# Nanobody variants against peptide methionine sulfoxide reductase

The target was peptide methionine sulfoxide reductase from Campylobacterota, possibly a single domain of it.

Target sequence: MNDTEFYTKLLALPNGANDVRYLDKWYLLRKETLLDGKLLKVYAQELGGNDIISGNYYPTMKNGMLKPCEMSDKKVIDFVLHAKAI

Starting nanobody, numbered sequentially along the chain: EVQLVESGGGLVQAGGSLRLSCVASGITIKNRVMAWYRQPPGNERDWVATIYNDIIGYADSVKGRFTVSRDNAKNTLYLQMNSLEPEDTATYYCWDQKLNIWGQGTLVTVSS

This is the structural model for those sequences.
């Protein structure tokens, strides 16, 4: 993943556990910054449903690297770009 | 006490420009993730731009028209807004990611 918009939007999500709105649904987002900023972990669980978003982002690896957990890159990217924290 | 104070908003004609400022006190803005958000009347807060050192990103709706910058000596974050459209009408907020704090906002109204 080399999109500056993705990385800068990911940075603009608050750290820790926060409710976010995505596609008219609520998710509990847990965003963790680890390894002194070299790893950003994203985990979100749909409240009252079964959807999960999970992935690791390594901003300092060549051109930024997104590693989804058992899902497509597109799914994680779409969540990050469109989730709204309150 | 940490504060972010936005200024520079006002009424401007479509096609015009404004420069917003966010003066920080109680923190040093160097090496911090900071962002601009905006809240159109009756709507949710939308992400506009993020700055983290030399890494800068923009929402698609403002790319090419807005420029974020930072003056570390003045501890001030800026948002230069060009080619303004009525859809840019909103209260603009400065945000610090580490502390998750917001300024009080500055209103920008873009008339037809």
């Amino acid at each position: 993943m080399n999109d500056t918009e993705f990385y800068t939007k990911l940075l603009a999500l608050p750290n820790g556990a926060n409710d976010v709105r995505y596609l008219d649904k609520w998710y509990l987002l847990r965003k963790e910054t680890l390894l002194d900023g070299k790893l950003l972990k994203v985990y979100a669980q749909e409240l009252g449903g079964n959807d999960i978003i999970s992935g690791n982002y390594y901003p300092t690896m060549k051109n930024g690297m997104l590693k989804p957990c058992e899902m497509s890159d597109k799914k994680v990217i779409d969540f990050v770009l469109h989730a709204k924290a309150i | 006490e940490v504060q972010l104070v936005e200024s520079g908003g006002g009424l401007v004609q479509a096609g015009g420009s404004l420069r917003l400022s966010c003066v920080a006190s109680g923190i040093t803005i160097k090496n911090r993730v900071m962002a601009w958000y905006r809240q159109p009347p009756g709507n949710e807060r939308d992400w506009v731009a993020t700055i983290y050192n030399d890494i800068i990103g923009y929402a698609d709706s403002v790319k090419g028209r807005f420029t974020v910058s930072r003056d570390n000596a003045k501890n001030t974050l800026y948002l230069q807004m060009n080619s303004l459209e009525p859809e840019d009408t909103a209260t603009y907020y400065c945000w610090d990611q580490k502390l998750n704090i917001w300024g009080q906002g500055t209103l920008v109204t873009v008339s037809s």

All structures and binding outcomes here are computed predictions, untested by experiment.

## Contacts along the target helix

The first variant combined Y52I and Y58E in CDR2 and gave a large predicted loss against the starting design. The binder's Tyr52 had packed against target Leu11, while Tyr58 only grazed Glu5 and Thr8. The variant could not be placed reliably, so losing the ring and adding an acid near Glu5 were both possible causes.

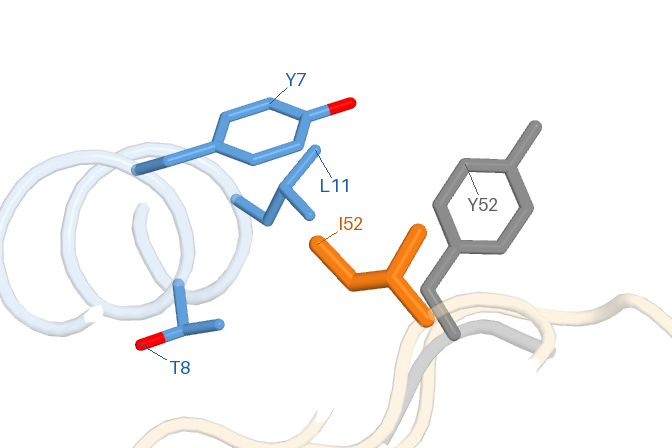
Y52I overlaid on the earlier pose near target Tyr7, Thr8 and Leu11, with the old side chain gray, the new one orange and target residues blue. Dashes in these pictures mark polar contacts in a single prediction; only those that persist from model to model count as bonds in the text.

With I55F in CDR2 and Q97L in CDR3, predicted binding fell sharply. Ile55 had rested against target Tyr7, and Gln97 had hydrogen-bonded to Asn15 and the Leu11 backbone. No dependable pose emerged. A leucine side chain cannot make those bonds, although the bulkier Phe55 may also have mattered.

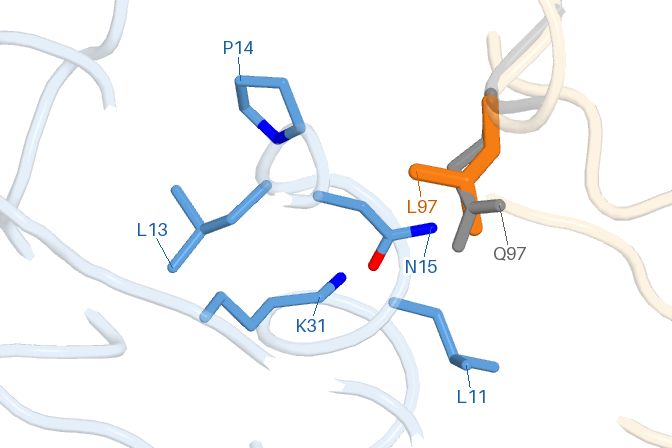
Q97L overlaid on the earlier pose, with target Leu11, Leu13, Pro14, Asn15 and Lys31.

Pairing T50Q with I55W in CDR2 made the modelled interaction much weaker and left its geometry uncertain. Thr50 had both packed on target Thr8 and hydrogen-bonded to its backbone. Both replacements were larger, which suggested crowding against the helix around Tyr7 and Thr8.

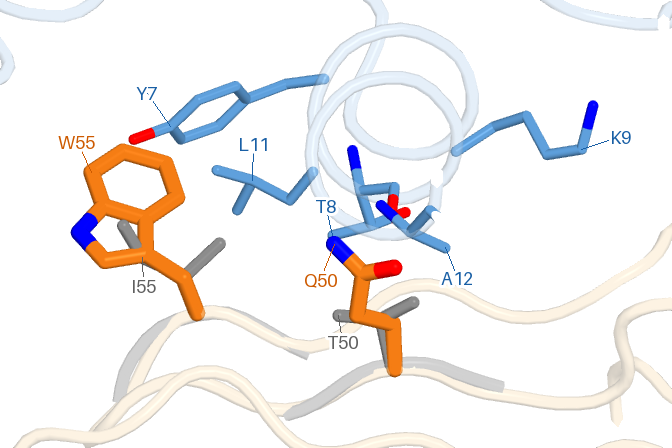
T50Q and I55W on the earlier pose, beside target Tyr7, Thr8, Lys9, Leu11 and Ala12.

Y58G alone improved predicted binding. Like the tyrosine, Gly58 made only marginal contact with target Glu5 and Thr8, so the contacts did not explain the gain. Removing the side chain or freeing the backbone may have helped CDR2 settle. This variant became the running best.

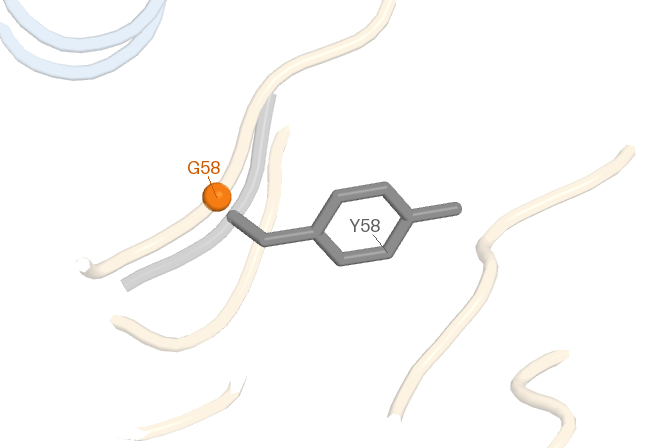
Y58G, with no target residue near enough to be drawn.

V33W in CDR1, together with T50L, brought a steep predicted loss. Val33 had packed against target Leu11, and the variant had no credible pose. Tryptophan may have been too large there, and leucine lacked the hydroxyl with which Thr50 could bond to the Thr8 backbone.

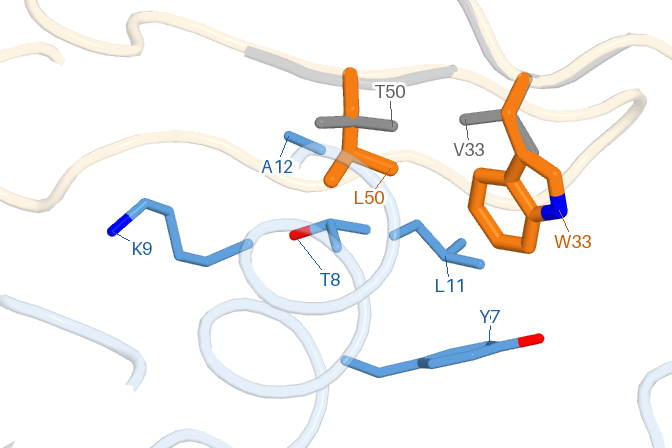
T50L and V33W on the earlier pose, facing target Tyr7, Thr8, Lys9, Leu11 and Ala12.

G58S reduced predicted binding, so Gly58 was kept. Serine brushed the same target residues, Glu5 and Thr8. Since glycine outperformed both a large and a small side chain, its advantage may have lain in backbone conformation.

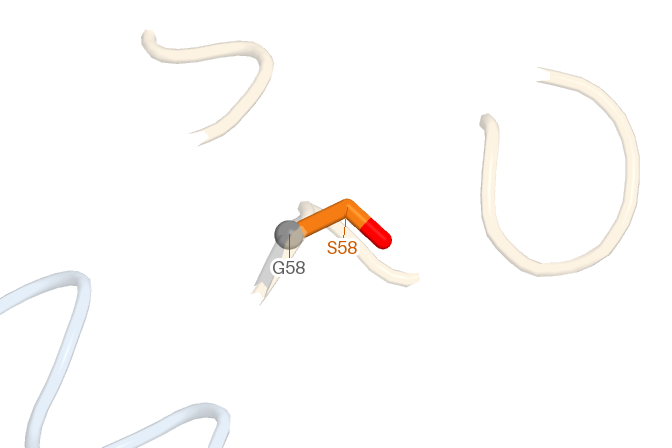
G58S, with no target residue within drawing range.

The next variant carried T50W and G57A, and its modelled interaction was far weaker. The binder's Gly57 had lain at the edge of contact with target Thr4 and Thr8, close to where Thr50 bonded. No trustworthy pose was found, and either added bulk could have been responsible.

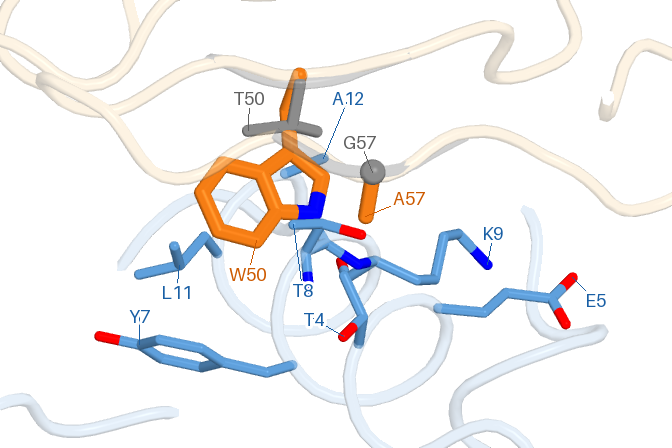
T50W and G57A overlaid on the earlier pose, along target residues from Thr4 to Ala12.

T50H by itself greatly reduced predicted binding and left the binder without a well-defined position. Histidine can form hydrogen bonds, but its ring probably could not reproduce threonine's close fit to target Thr8. A need for a compact side chain would fit all four replacements at position 50.

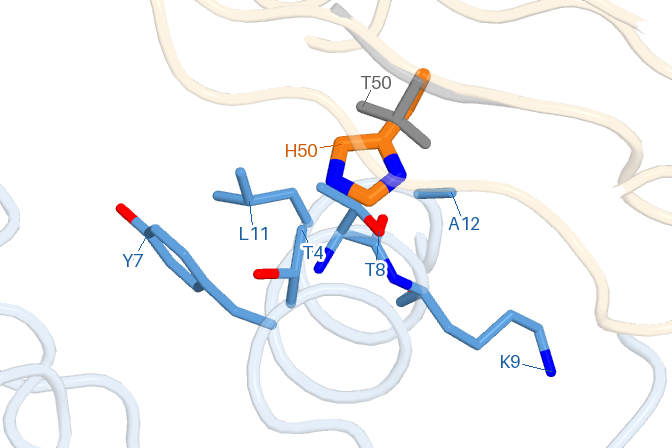
T50H on the earlier pose, among target Thr4, Tyr7, Thr8, Lys9, Leu11 and Ala12.

Combining G57S with Q97D produced a large predicted loss. In the running best, Gln97 hydrogen-bonded to the backbone of target Leu11, whereas aspartate is shorter and cannot normally donate a bond to a carbonyl. With no reliable pose, this could not be separated from the effect of serine near Thr4 and Thr8.

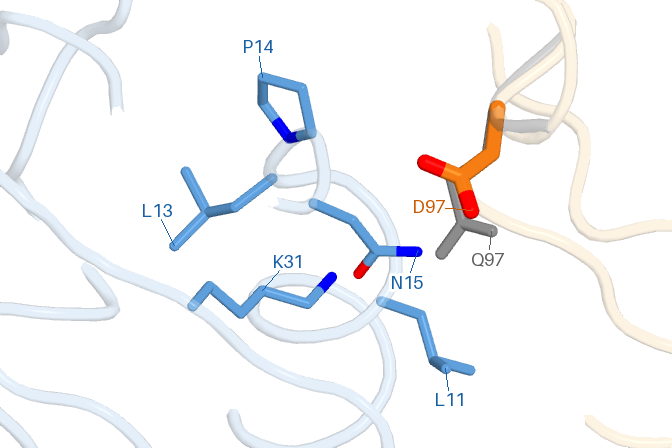
Q97D on the earlier pose, with target Leu11, Leu13, Pro14, Asn15 and Lys31.

## CDR3 and the target's Pro14 loop

K98E and N100R together gave a predicted gain. Asn100 had only skimmed target Pro14, but Arg100 packed against it and hydrogen-bonded to the backbones of Asn15 and Ala17. Arginine's long chain and multiple donors suit exposed backbone carbonyls. Position 98 made no lasting target contact before or after, so Arg100 was the likelier contributor, though it was not tested alone.

Contacts around target Ala12 also shifted. The binder's Tyr37 lost its backbone hydrogen bond there and Trp95 gained one, while Gln97 packed on Ala12 in place of Trp47 and Trp95. Binder Asp60 began to pack on Glu5. Both changes entered the running best.

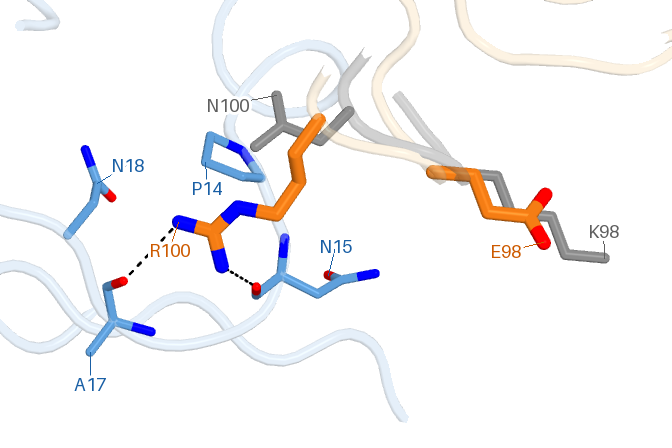
N100R and K98E, with target Pro14, Asn15, Ala17 and Asn18.

## The CDR2 flank and CDR3

I56N left predicted binding essentially unchanged. Isoleucine and asparagine each made only glancing contact with target Thr4 and Thr8, consistent with a peripheral position that tolerated either chemistry. Ile56 was retained.

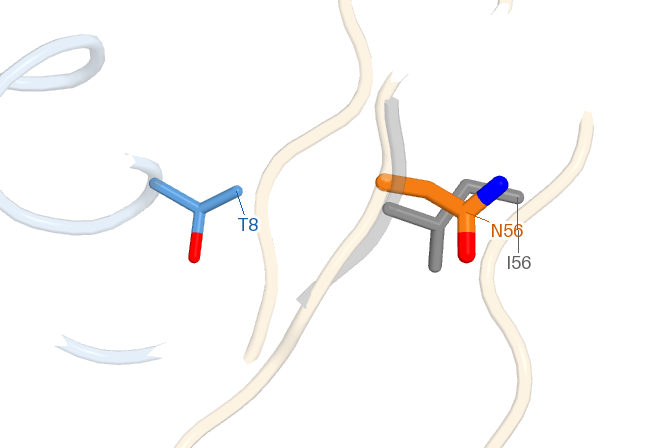
I56N beside target Thr8.

With Y52F and A59R, the modelled interaction got stronger, and both were carried forward. Phe52 packed on target Leu11 as tyrosine had, so the hydroxyl appeared dispensable. Arg59, like alanine, was only just in contact with Glu5. A favorable charge near that acid was plausible, but no salt bridge appeared and the contacts did not identify the source of the gain.

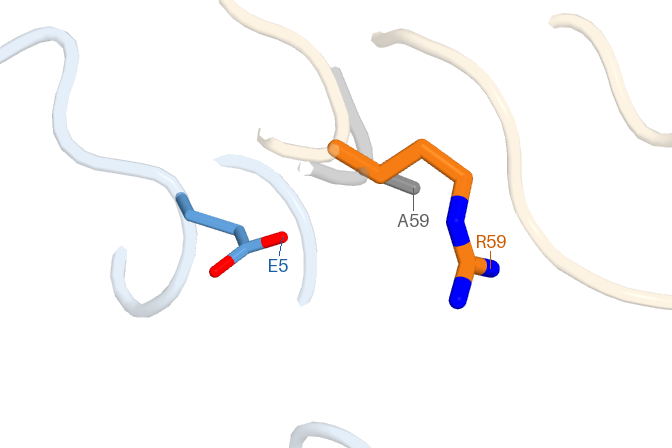
A59R near target Glu5.

Replacing two arginines, through R59T and R100S, cut predicted binding heavily. Ser100 scarcely reached target Pro14 and lost the backbone bonds to Asn15 and Ala17, while Thr59 remained marginal to Glu5. The binder's Tyr37, Trp47 and Trp95 regained their earlier Ala12 contacts, but Asp46 stopped packing on Lys84 and Asp60 lost its packing and backbone bond with Glu5. The result supported a role for Arg100 without isolating it.

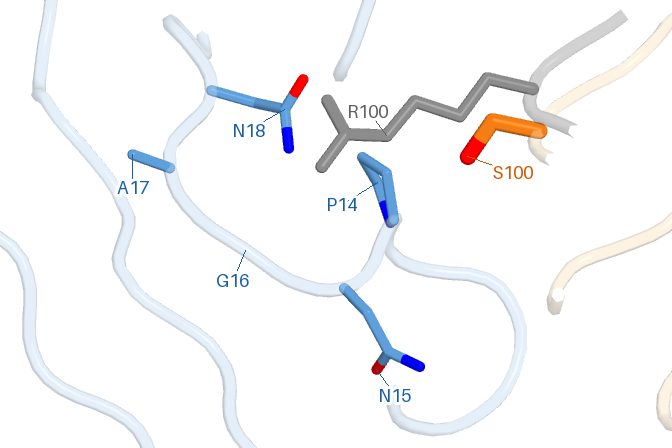
R100S, with the target stretch from Pro14 to Asn18.

## CDR loops around the target's N-terminal region

The single change G57L caused a large predicted loss, with no dependable pose. Gly57 had made only faint contact with target Asp3 and Thr8. Its value probably lay in leaving room beside the helix or in permitting a particular backbone shape.

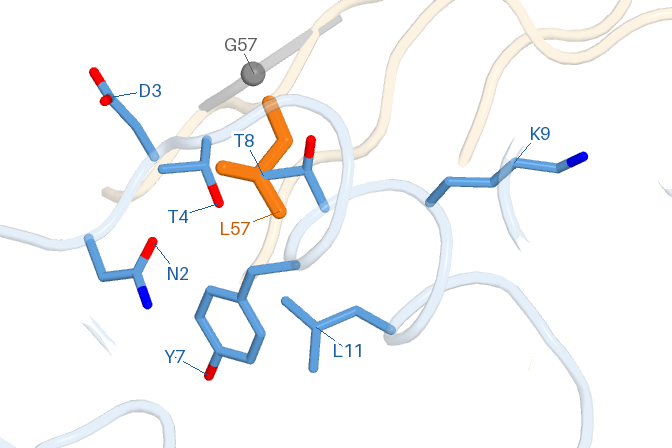
G57L on the earlier pose, near target Asn2, Asp3, Thr4, Tyr7, Thr8, Lys9 and Leu11.

When G57Q was paired with R100V, predicted binding was much reduced and the placement became uncertain. Glutamine added bulk near target Thr8, and valine had neither the reach nor the donors that Arg100 used at Asn15 and Ala17. Either change might have sufficed.

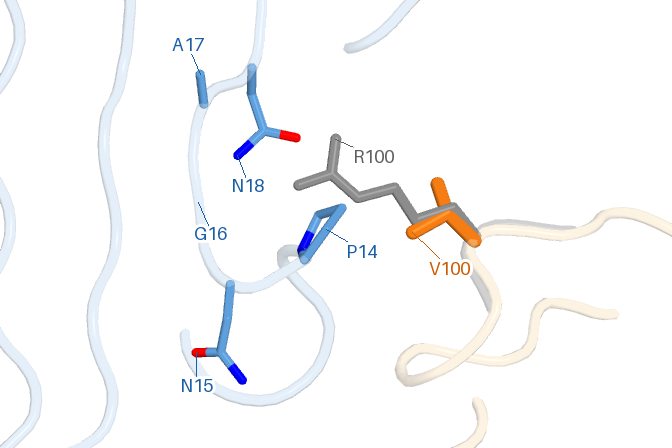
R100V overlaid on the earlier pose, along target Pro14 to Asn18.

V33K and F52L weakened the modelled interaction severely. Val33 and Phe52 had both packed against target Leu11. No convincing pose remained, possibly because the variant put a charge against this nonpolar patch while also removing the aromatic ring.

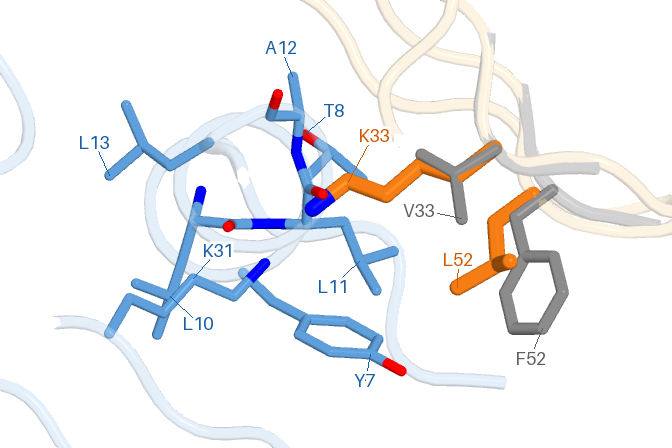
V33K and F52L on the earlier pose, around target Leu11 and neighbors including Tyr7, Thr8 and Ala12.

A major predicted loss followed A35E in CDR1 combined with G57F. The binder's Ala35 had lightly touched target Ala12, where glutamate would bring bulk and charge to a nonpolar spot. Phenylalanine at 57 could equally have crowded the helix, and the unreliable pose could not distinguish the two.

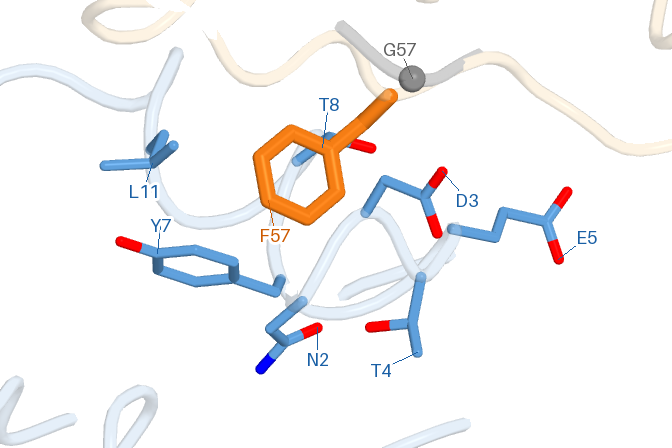
G57F on the earlier pose, among target residues from Asn2 to Leu11.

For I55V with G57Y, predicted binding dropped steeply and no pose was well supported. Ile55 had packed on target Met1 and Tyr7, which the shorter valine might cover less fully. Given the result with G57L alone, tyrosine at 57 was the stronger suspect.

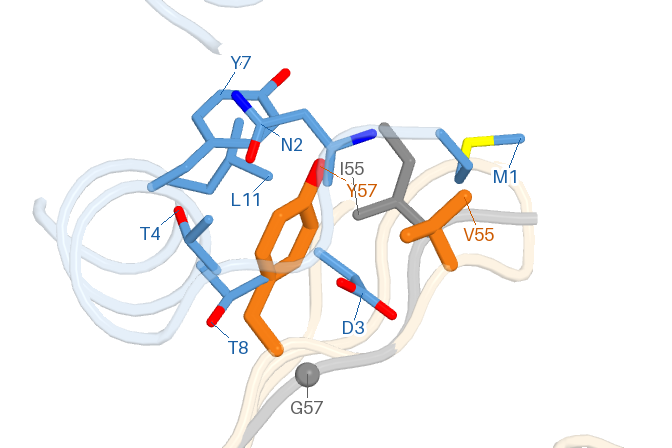
G57Y and I55V on the earlier pose, with target Met1 to Thr4, Tyr7, Thr8 and Leu11.

A35L with I55R made the modelled interaction far weaker, again without a credible placement. Leucine may have overfilled the space beside target Ala12, while arginine brought a charge to the nonpolar contact with Met1 and Tyr7. Neither change was tested separately.

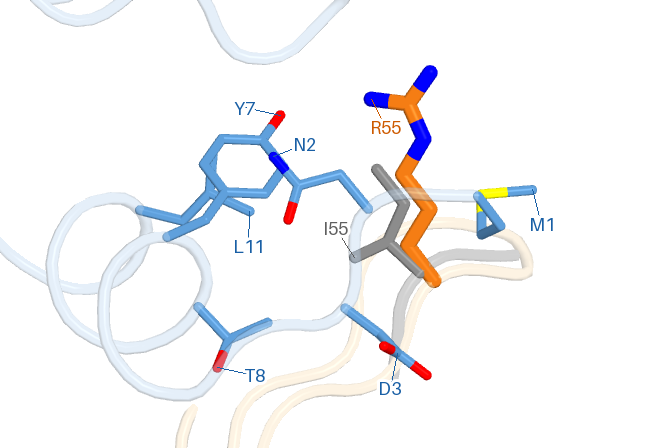
I55R on the earlier pose, near target Met1, Asn2, Asp3, Tyr7, Thr8 and Leu11.

## The interface as a whole

The best design carried Y52F, Y58G, A59R, K98E and N100R. Its predicted binding was greatly improved over the start, and its interface was modelled with confidence.

Final sequence: EVQLVESGGGLVQAGGSLRLSCVASGITIKNRVMAWYRQPPGNERDWVATIFNDIIGGRDSVKGRFTVSRDNAKNTLYLQMNSLEPEDTATYYCWDQELRIWGQGTLVTVSS

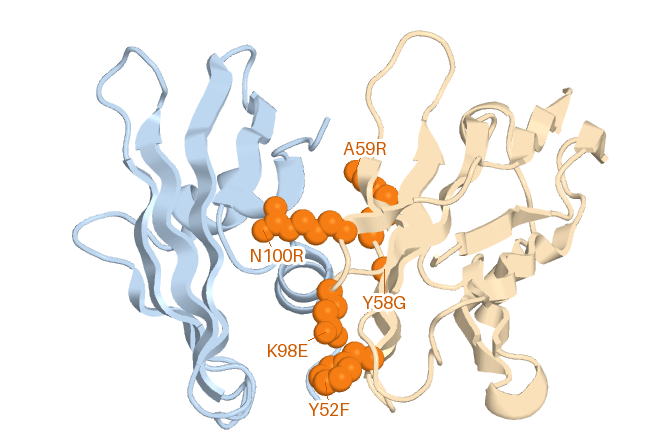
The whole final complex, with the target pale blue, the binder pale orange and side chains that differ from the start as orange spheres.

The predictions favored a close, largely nonpolar fit along the target helix. Binder Val33 and Phe52 covered Leu11, Ile55 covered Met1 and Tyr7, and the compact Thr50 packed and hydrogen-bonded at Thr8. Framework Trp47 lay across Glu5, Thr8 and Lys9, with Tyr37 on Ala12. Glycine was preferred at binder positions 57 and 58, whereas position 56 accepted asparagine.

Beyond the helix, the models favored side chains able to pack on target Pro14 and bond to nearby backbone: Trp95 to Ala12, Gln97 to Leu13, and Arg100 to Asn15 and Ala17. Framework Glu44 and Asp46 formed salt bridges with target Arg21 and Lys84, respectively. These acids were never varied, nor was Asp60, which contacted Glu5 despite their like charges.

The predictions argued most directly against enlarging Thr50 or Gly57, or giving Gly58 a side chain. On the weaker evidence of paired changes, they also disfavored bulk or charge at 33, 35 and 55, losing the ring at 52, and replacing Gln97 or Arg100 with shorter or nonpolar residues.